The target is a TlpA disulfide reductase family protein from Metabacillus fastidiosus.

Target sequence: MKKIMTAFLFFTIMLSTEAQAFAENGEAIDFELNTIDGHSKKLSDYKEKIVILNFWTSWCEYCYEEMMELNALYHEADKTEVELLAINITSQERSEEDVRHFVRVNKMTFPVLLDKKGEVMKKYRILGIPTTIIIDEEGMIKKTMFGPVTKKVIEEEIKK

Starting nanobody, numbered sequentially along the chain: QVQLQESGGGVVGPGGSLRLACAFSGRVEGIFFIAWFRQTPGEERDFVAAIARHSRLISYGDFVEGRFTITRDNAKNTVNLQMNFLKPEDTADYYCAAFVYVSKGTTEEYWGQGTQVTVSS

Computed backbone of the complex, before any changes:
């Protein structure tokens, strides 16, 4: 009992420390951004839904790789329970026309929000793209995933 | 697949400065960002700073309060942490870590061995 507990605590502490340092399970920080179509959206508008935040740029090769998966996820999702918000790091873009071109080419049908000042990327400590954050119905950050994601991986995390 | 080596730790008086370096090698193409963490014995690791591999994205832990600056040199595969105005509470082992994309929506973490920073009171 004590020997097993000691080994478990050592292993748990090491894993917990690394996960806790970056994937903090804290309250999601509210924000308000305009969509590419000019409509204002707040994160708090989606209370009681699971919210998937996807941070991306038009020059990001891995962001291209995941767009088909995100389109499929959004198309199949129950919009009364799940929302997908694609947050463009507009402060890192060459132009908004590049963003509009990316949206057209990839046929993105989910909301595209423009972080023109980079304030939302800073609040969420976005350090690489793409980054996907899953927020639960209570507004708590459930998971942060770095790199391109698949529909299946996101669905598995939602069901946990 | 990614090796990291920290250097630049040492002993300094309060208000002093140190410059830490993190050299990384191996399969570096998948690195999304490099980060610094610190740890005192018996405590969880604290986030210190992080810098993206290929963009201007930088983040600092709240306790840094403008005292530290993270930079990178992609030609040398290094990330540096300039630490100014050091306090005794900055005493810790400092680790760099690389966060690497792996297929199937997962990432891997690679850690260095750490470098000790001691700020004498």
């Amino acid at each position: 009992m004590k020997k097993i507990m000691t080994a478990f605590l050592f292993f748990t502490i090491m894993l917990s420390t690394e996960a806790q340092a970056f994937a903090e399970n804290g309250e999601a920080i509210d924000f308000e951004l305009n969509t590419i179509d000019g409509h204002s959206k707040k994160l708090s508008d989606y209370k009681e839904k699971i919210v998937i935040l996807n941070f991306w740029t038009s020059w990001c090769e891995y962001c291209y790789e995941e767009m088909m998966e995100l389109n499929a996820l959004y198309h199949e999702a129950d919009k009364t329970e799940v929302e997908l918000l694609a947050i463009n790091i507009t402060s890192q873009e060459r132009s908004e026309e590049d963003v509009r071109h990316f949206v057209r080419v990839n046929k993105m049908t989910f909301p595209v929000l423009l972080d023109k000042k980079g304030e939302v990327m800073k609040k969420y400590r976005i350090l690489g793209i793409p980054t996907t954050i899953i927020i639960d119905e209570e507004g708590m950050i459930k998971k942060t995933m770095f790199g391109p994601v698949t529909k299946k991986v996101i669905e598995e995390e939602i069901k946990k | 697949q990614v090796q990291l080596q920290e250097s630049g730790g040492g002993v300094v008086g309060p208000g002093g400065s140190l410059r830490l370096a993190c050299a990384f090698s191996g399969r570096v193409e998948g690195i999304f960002f490099i980060a610094w963490f610190r740890q005192t014995p018996g405590e969880e690791r604290d986030f210190v700073a992080a810098i993206a591999r290929h963009s201007r994205l930088i983040s600092y832990g709240d306790f840094v309060e403008g005292r530290f600056t993270i930079t990178r040199d992609n030609a040398k595969n290094t990330v540096n942490l300039q630490m100014n105005f050091l306090k005794p509470e900055d005493t810790a082992d400092y680790y760099c870590a690389a966060f690497v994309y792996v297929s199937k929506g997962t990432t891997e973490e690679y850690w260095g061995q750490g470098t000790q920073v001691t700020v004498s009171s």

Every structure, gain, loss and neutral result here is computed rather than measured.

## Design 1: Ala52

Changing alanine 52 to glycine in CDR2 increases predicted affinity. Ala52 has no lasting contact with the target, while Gly52 grazes target Leu127. Binder Gly105 gains a backbone hydrogen bond to target Phe146, although contacts with target Tyr62 and Arg125 lapse. Removing the methyl group may let the loop settle differently. This becomes the running best.

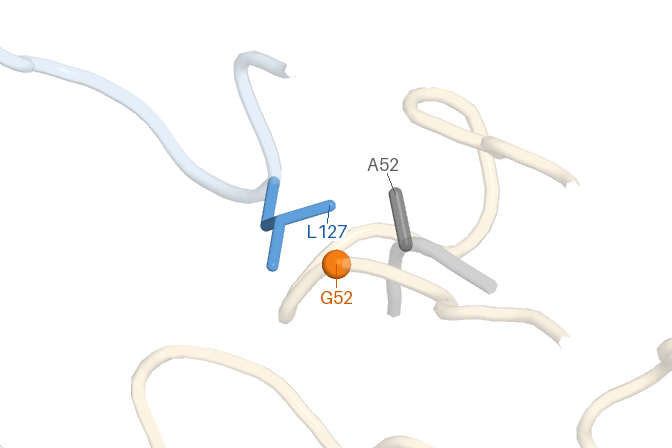
Alanine 52 to glycine beside target Leu127, with the old side chain gray, the new orange and the target blue. Dashes in these pictures mark polar contacts in a single prediction; a bond that most other predictions lack is treated as absent in the text.

## Design 2: Leu57

With leucine 57 to arginine in CDR2, predicted binding is reduced. Leucine lies against target Gln92, Met121 and the Ile126 to Ile129 loop. Arginine hydrogen-bonds to target Gln92 and the Leu127 backbone but gives up Ile126, Gly128 and Ile129 as the binder moves. This largely nonpolar patch probably suits a charged side chain poorly, and Leu57 stays.

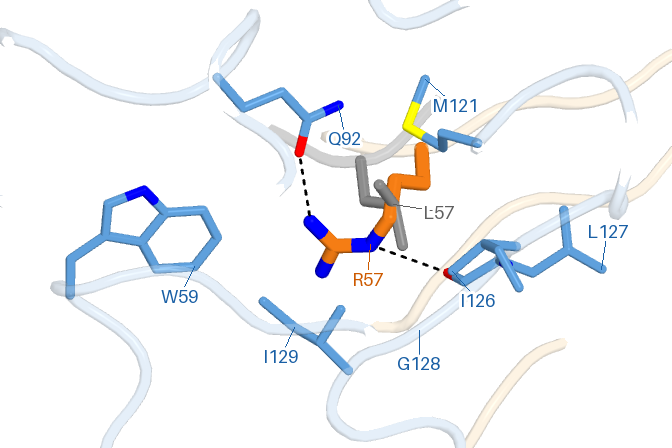
Leucine 57 to arginine, with target Gln92, Met121 and Ile126 to Ile129.

## Design 3: Phe33 and Lys104

Combining phenylalanine 33 to leucine in CDR1 with lysine 104 to tyrosine in CDR3 sharply decreases predicted affinity. Leu33 still meets target Leu127, while Tyr104 exchanges target Val153 for Pro148, Val149 and Thr150. The binder repositions, and its Phe32 leaves target Ile129 and Gly147. Neither change can be blamed alone, and both are dropped.

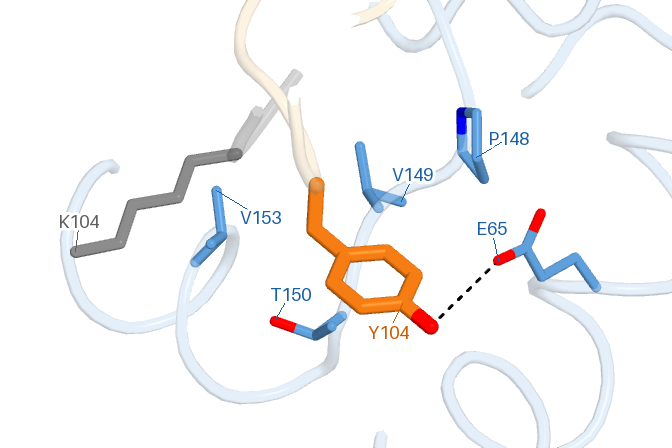
Lysine 104 to tyrosine near target Pro148, Val149, Thr150 and Val153.

## Design 4: Phe32 and Thr106

Phenylalanine 32 to arginine in CDR1, paired with threonine 106 to methionine in CDR3, ranks far lower than the running best. Phe32 normally covers target Gly128, Ile129, Phe146 and Gly147, whereas Thr106 only skims Phe146. The variant cannot be placed reliably, so its contacts are unknown. Putting a charge in place of the well-packed ring is the likelier cause, though the pair cannot prove it. Neither change is kept.

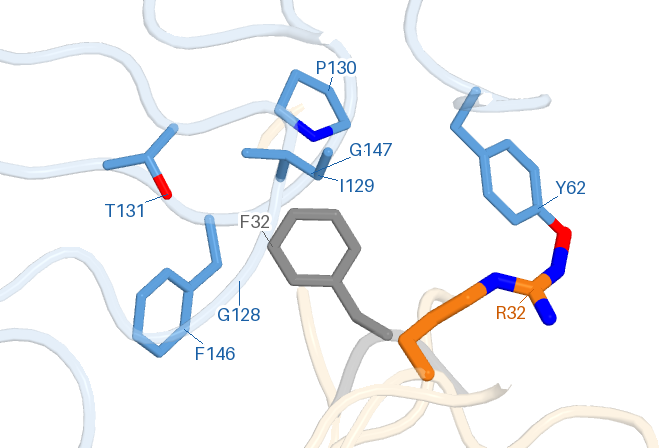
Phenylalanine 32 to arginine, with target Gly128, Ile129, Phe146 and Gly147.

## Design 5: Arg53

Arginine 53 to tyrosine in CDR2 leaves predicted binding essentially unchanged. Arginine only brushes target Glu61 and Tyr62, and tyrosine finds no consistent partner, which suggests a peripheral position. The running best retains Arg53.

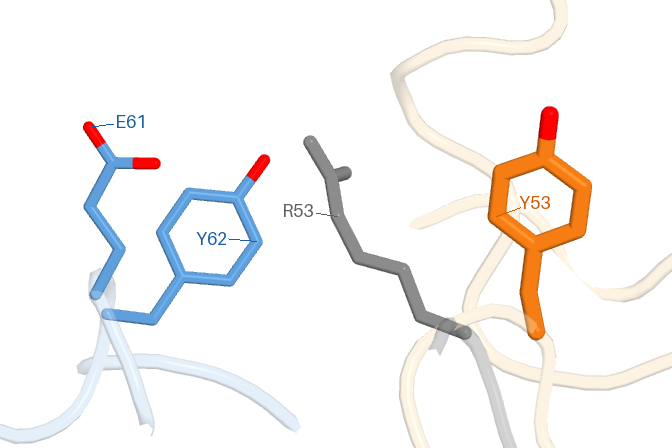
Arginine 53 to tyrosine, with target Glu61 and Tyr62.

## Design 6: Lys104 and Gly105

In CDR3, lysine 104 to arginine plus glycine 105 to tyrosine is expected to reduce affinity. Arg104 loses lysine's contact with target Val153. Tyr105 spreads over target Pro148, Val149, Thr150 and Val153, but lacks glycine's backbone hydrogen bond to Phe146. The added surface apparently does not make up for the disturbance to the loop, and the pair is set aside.

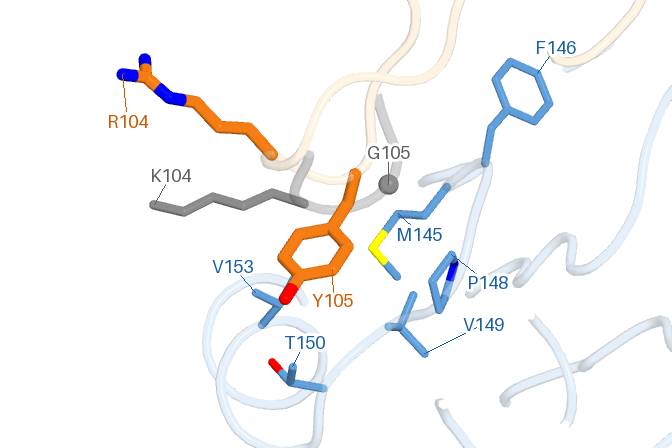
Lysine 104 to arginine and glycine 105 to tyrosine, with target Phe146, Pro148 to Thr150 and Val153.

## Design 7: Phe33

Predicted affinity decreases with phenylalanine 33 to alanine in CDR1. Alanine still reaches target Leu127, but the binder resettles: its Leu57 leaves target Met121 and Leu127, and its Phe47 leaves target Phe22. The ring may therefore help position other parts of the interface. Phe33 is retained.

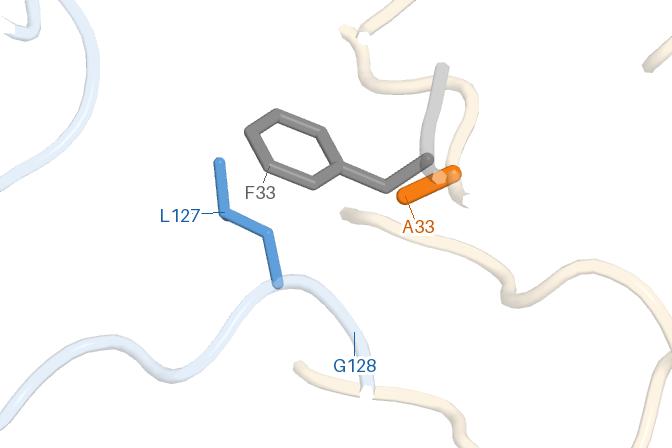
Phenylalanine 33 to alanine beside target Leu127 and Gly128.

## Design 8: His54 and Gly105

Histidine 54 to methionine in CDR2, together with glycine 105 to asparagine in CDR3, is predicted to diminish binding. His54 rests against target Trp59, a contact methionine does not maintain. Asn105 trades the backbone hydrogen bond to target Phe146 for contact with Val153, which binder Lys104 now loses. Either change could be responsible, and neither goes forward.

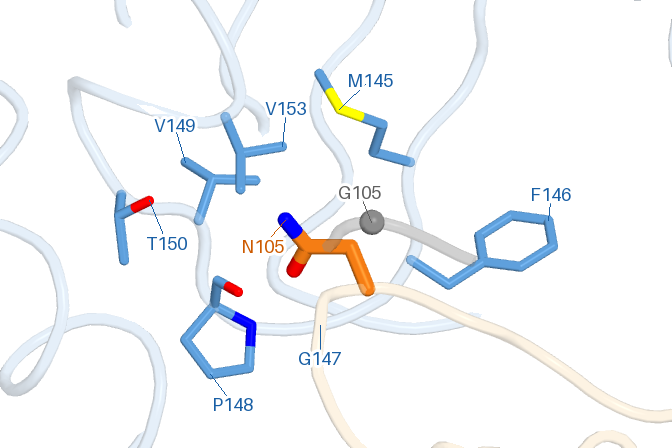
Glycine 105 to asparagine, with target Phe146, Pro148 and Val153.

## Design 9: Phe33

The design carrying phenylalanine 33 to asparagine ranks lower. Asparagine keeps the contact with target Leu127 and adds a hydrogen bond to its backbone, yet neighbouring binder Phe32 comes away from target Ile129 and Gly147. As with alanine, a smaller residue seems to unsettle the surrounding interface, so Phe33 stays.

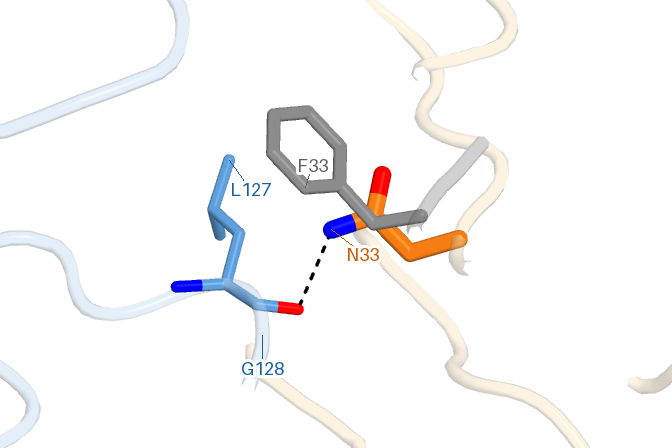
Phenylalanine 33 to asparagine beside target Leu127 and Gly128.

## Design 10: Glu109

Changing glutamate 109 to phenylalanine in CDR3 reduces predicted binding. Glutamate lightly contacts target Leu15 to Thr17 and Ala19, while the ring lies against Glu18 and Phe22. As the binder moves, its Gly105 and Thr107 lose target Phe146, and its Lys104 loses target Val153. The local gain plausibly comes at the expense of the rest of CDR3, and Glu109 remains.

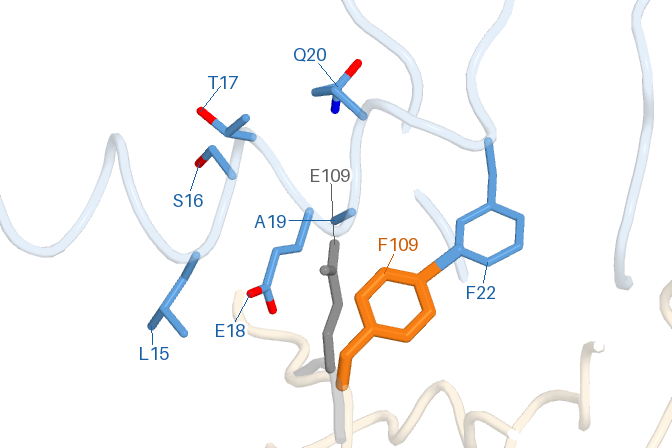
Glutamate 109 to phenylalanine, with target Leu15 to Gln20 and Phe22.

## Design 11: Lys104

Lysine 104 to proline in CDR3 is expected to enhance affinity. Lysine meets only target Val153, on a helix, whereas proline also engages Val149 and Thr150 in the preceding loop. Its compact ring may fit this surface while stiffening CDR3. The hydrogen bond from binder Gly105 to target Phe146 disappears, so that bond is evidently dispensable here. Pro104 joins Gly52 in the running best.

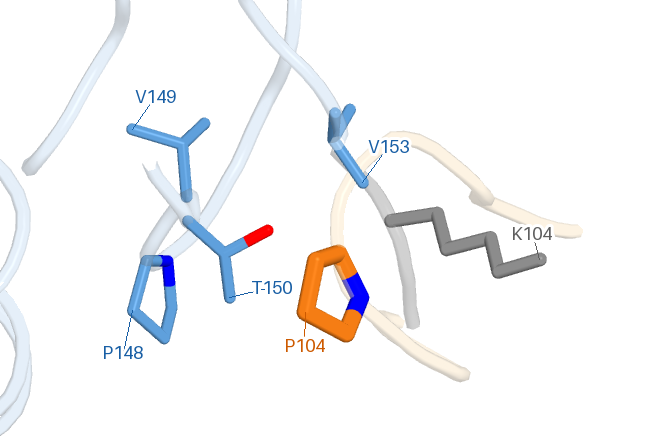
Lysine 104 to proline near target Val149, Thr150 and Val153.

## Design 12: Pro104

With proline 104 to phenylalanine, predicted affinity decreases. Phenylalanine keeps target Val149 and Thr150 but exchanges Val153 for Pro148. Since both side chains are nonpolar, proline's advantage probably lies in its shape or backbone restraint. Pro104 is kept.

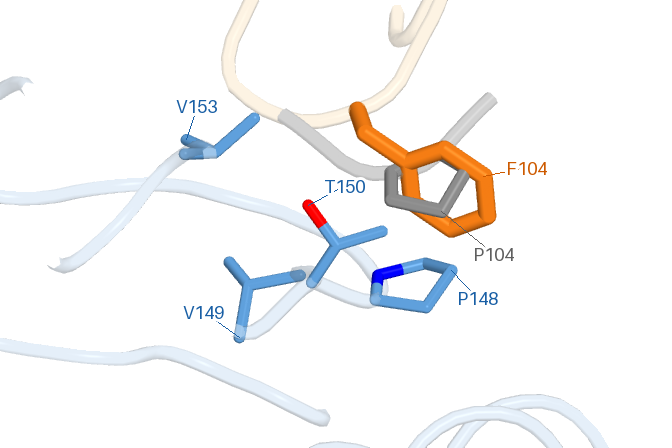
Proline 104 to phenylalanine, with target Pro148 to Thr150 and Val153.

## Design 13: Tyr101

Tyrosine 101 to isoleucine in CDR3 ranks about level with the running best. Tyrosine covers target Gly147 and Pro148, while isoleucine covers Gly147 and Tyr62. Binder Gly105 gains a backbone hydrogen bond to target Pro148 as binder Pro104 loses target Val153. These exchanges may cancel out, and Tyr101 stays.

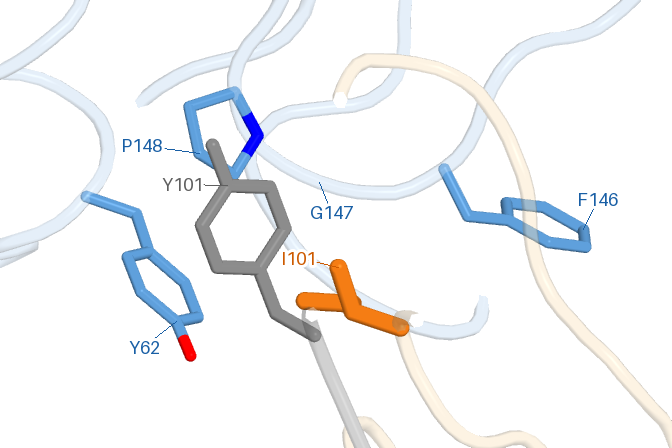
Tyrosine 101 to isoleucine near target Tyr62, Gly147 and Pro148.

## Design 14: Arg53

Predicted binding is roughly unchanged by arginine 53 to glutamine in CDR2. In the running best, arginine leans on target Tyr62, but glutamine holds no stable contact. Binder Pro104 again parts from target Val153, which suggests that neither contact is decisive. The change is not adopted.

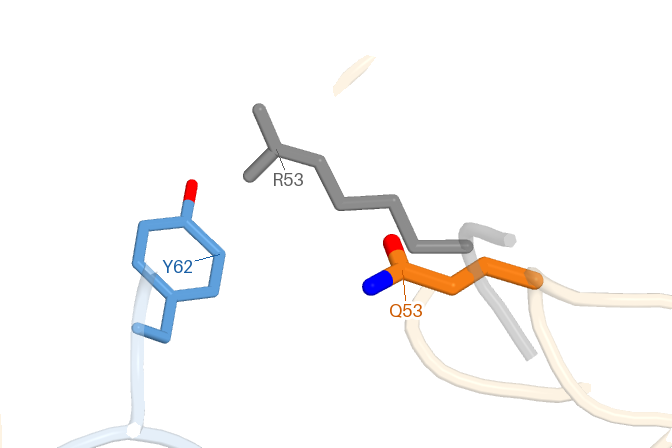
Arginine 53 to glutamine, with target Tyr62.

## Design 15: Arg56 and Leu57

In CDR2, arginine 56 to proline plus leucine 57 to phenylalanine is predicted to boost binding. Pro56 stays against target Trp59 but lacks arginine's hydrogen bond to the Gln92 backbone. Phe57 keeps all of leucine's partners and adds target Ile89 and Ile126. With the binder reseated, its Ile58 backbone hydrogen-bonds to target Gln92, and its framework Asp46 forms a salt bridge with target Arg125. The larger ring may fill the nonpolar patch while proline steadies the loop, but their contributions cannot be separated. Both enter the running best.

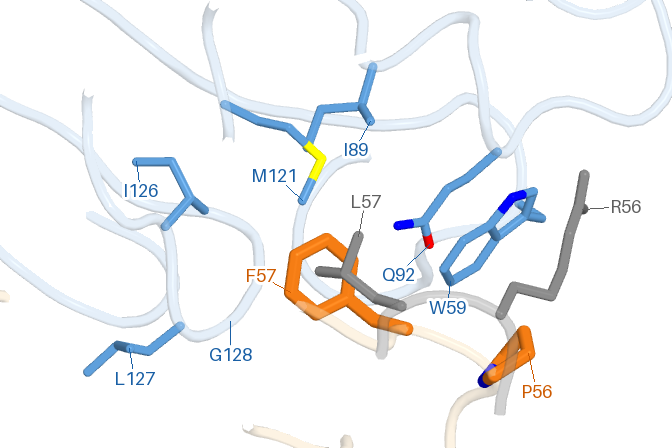
Arginine 56 to proline and leucine 57 to phenylalanine, with target Trp59, Ile89, Gln92, Met121 and Ile126.

## What the predictions favor

The best design overall carries Gly52, Pro56, Phe57 and Pro104. It ranks far higher than the start, and its interface is modelled with confidence.

Final sequence: QVQLQESGGGVVGPGGSLRLACAFSGRVEGIFFIAWFRQTPGEERDFVAAIGRHSPFISYGDFVEGRFTITRDNAKNTVNLQMNFLKPEDTADYYCAAFVYVSPGTTEEYWGQGTQVTVSS

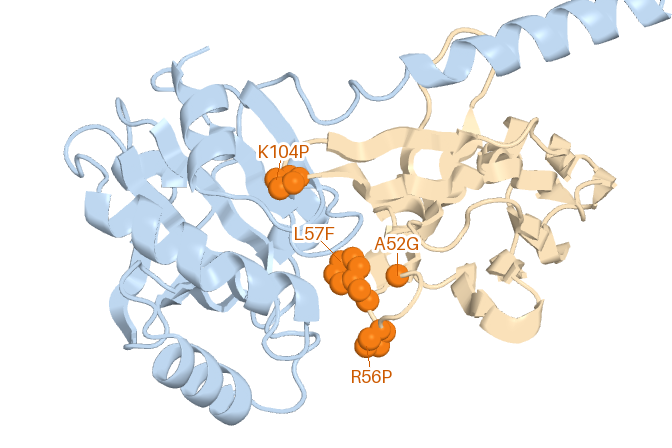
The final complex, with the target pale blue, the binder pale orange and side chains that differ from the start as orange spheres.

The predictions favor nonpolar coverage of the target loops from Ile126 to Ile129 and from Phe146 to Thr150. Binder Phe32 and Phe33 bridge these loops, and aromatic rings are worth keeping at both, with more direct evidence for Phe33. Binder position 57 suits a large hydrophobic residue reaching toward target Ile89 and Met121, best modelled as phenylalanine beside Pro56. Glycine at 52 and proline at 104 each help as single changes, possibly through loop shape, while positions 53 and 101 tolerate the replacements tried.

In the binder, the predictions argue against arginine at 57, smaller residues at 33 and phenylalanine at 104 or 109. Arginine at 32 and replacements for Gly105 are also suspect, though they appear only in paired changes. A new hydrogen bond or added bulk is not enough on its own, so judge each change by how the whole modelled interface responds.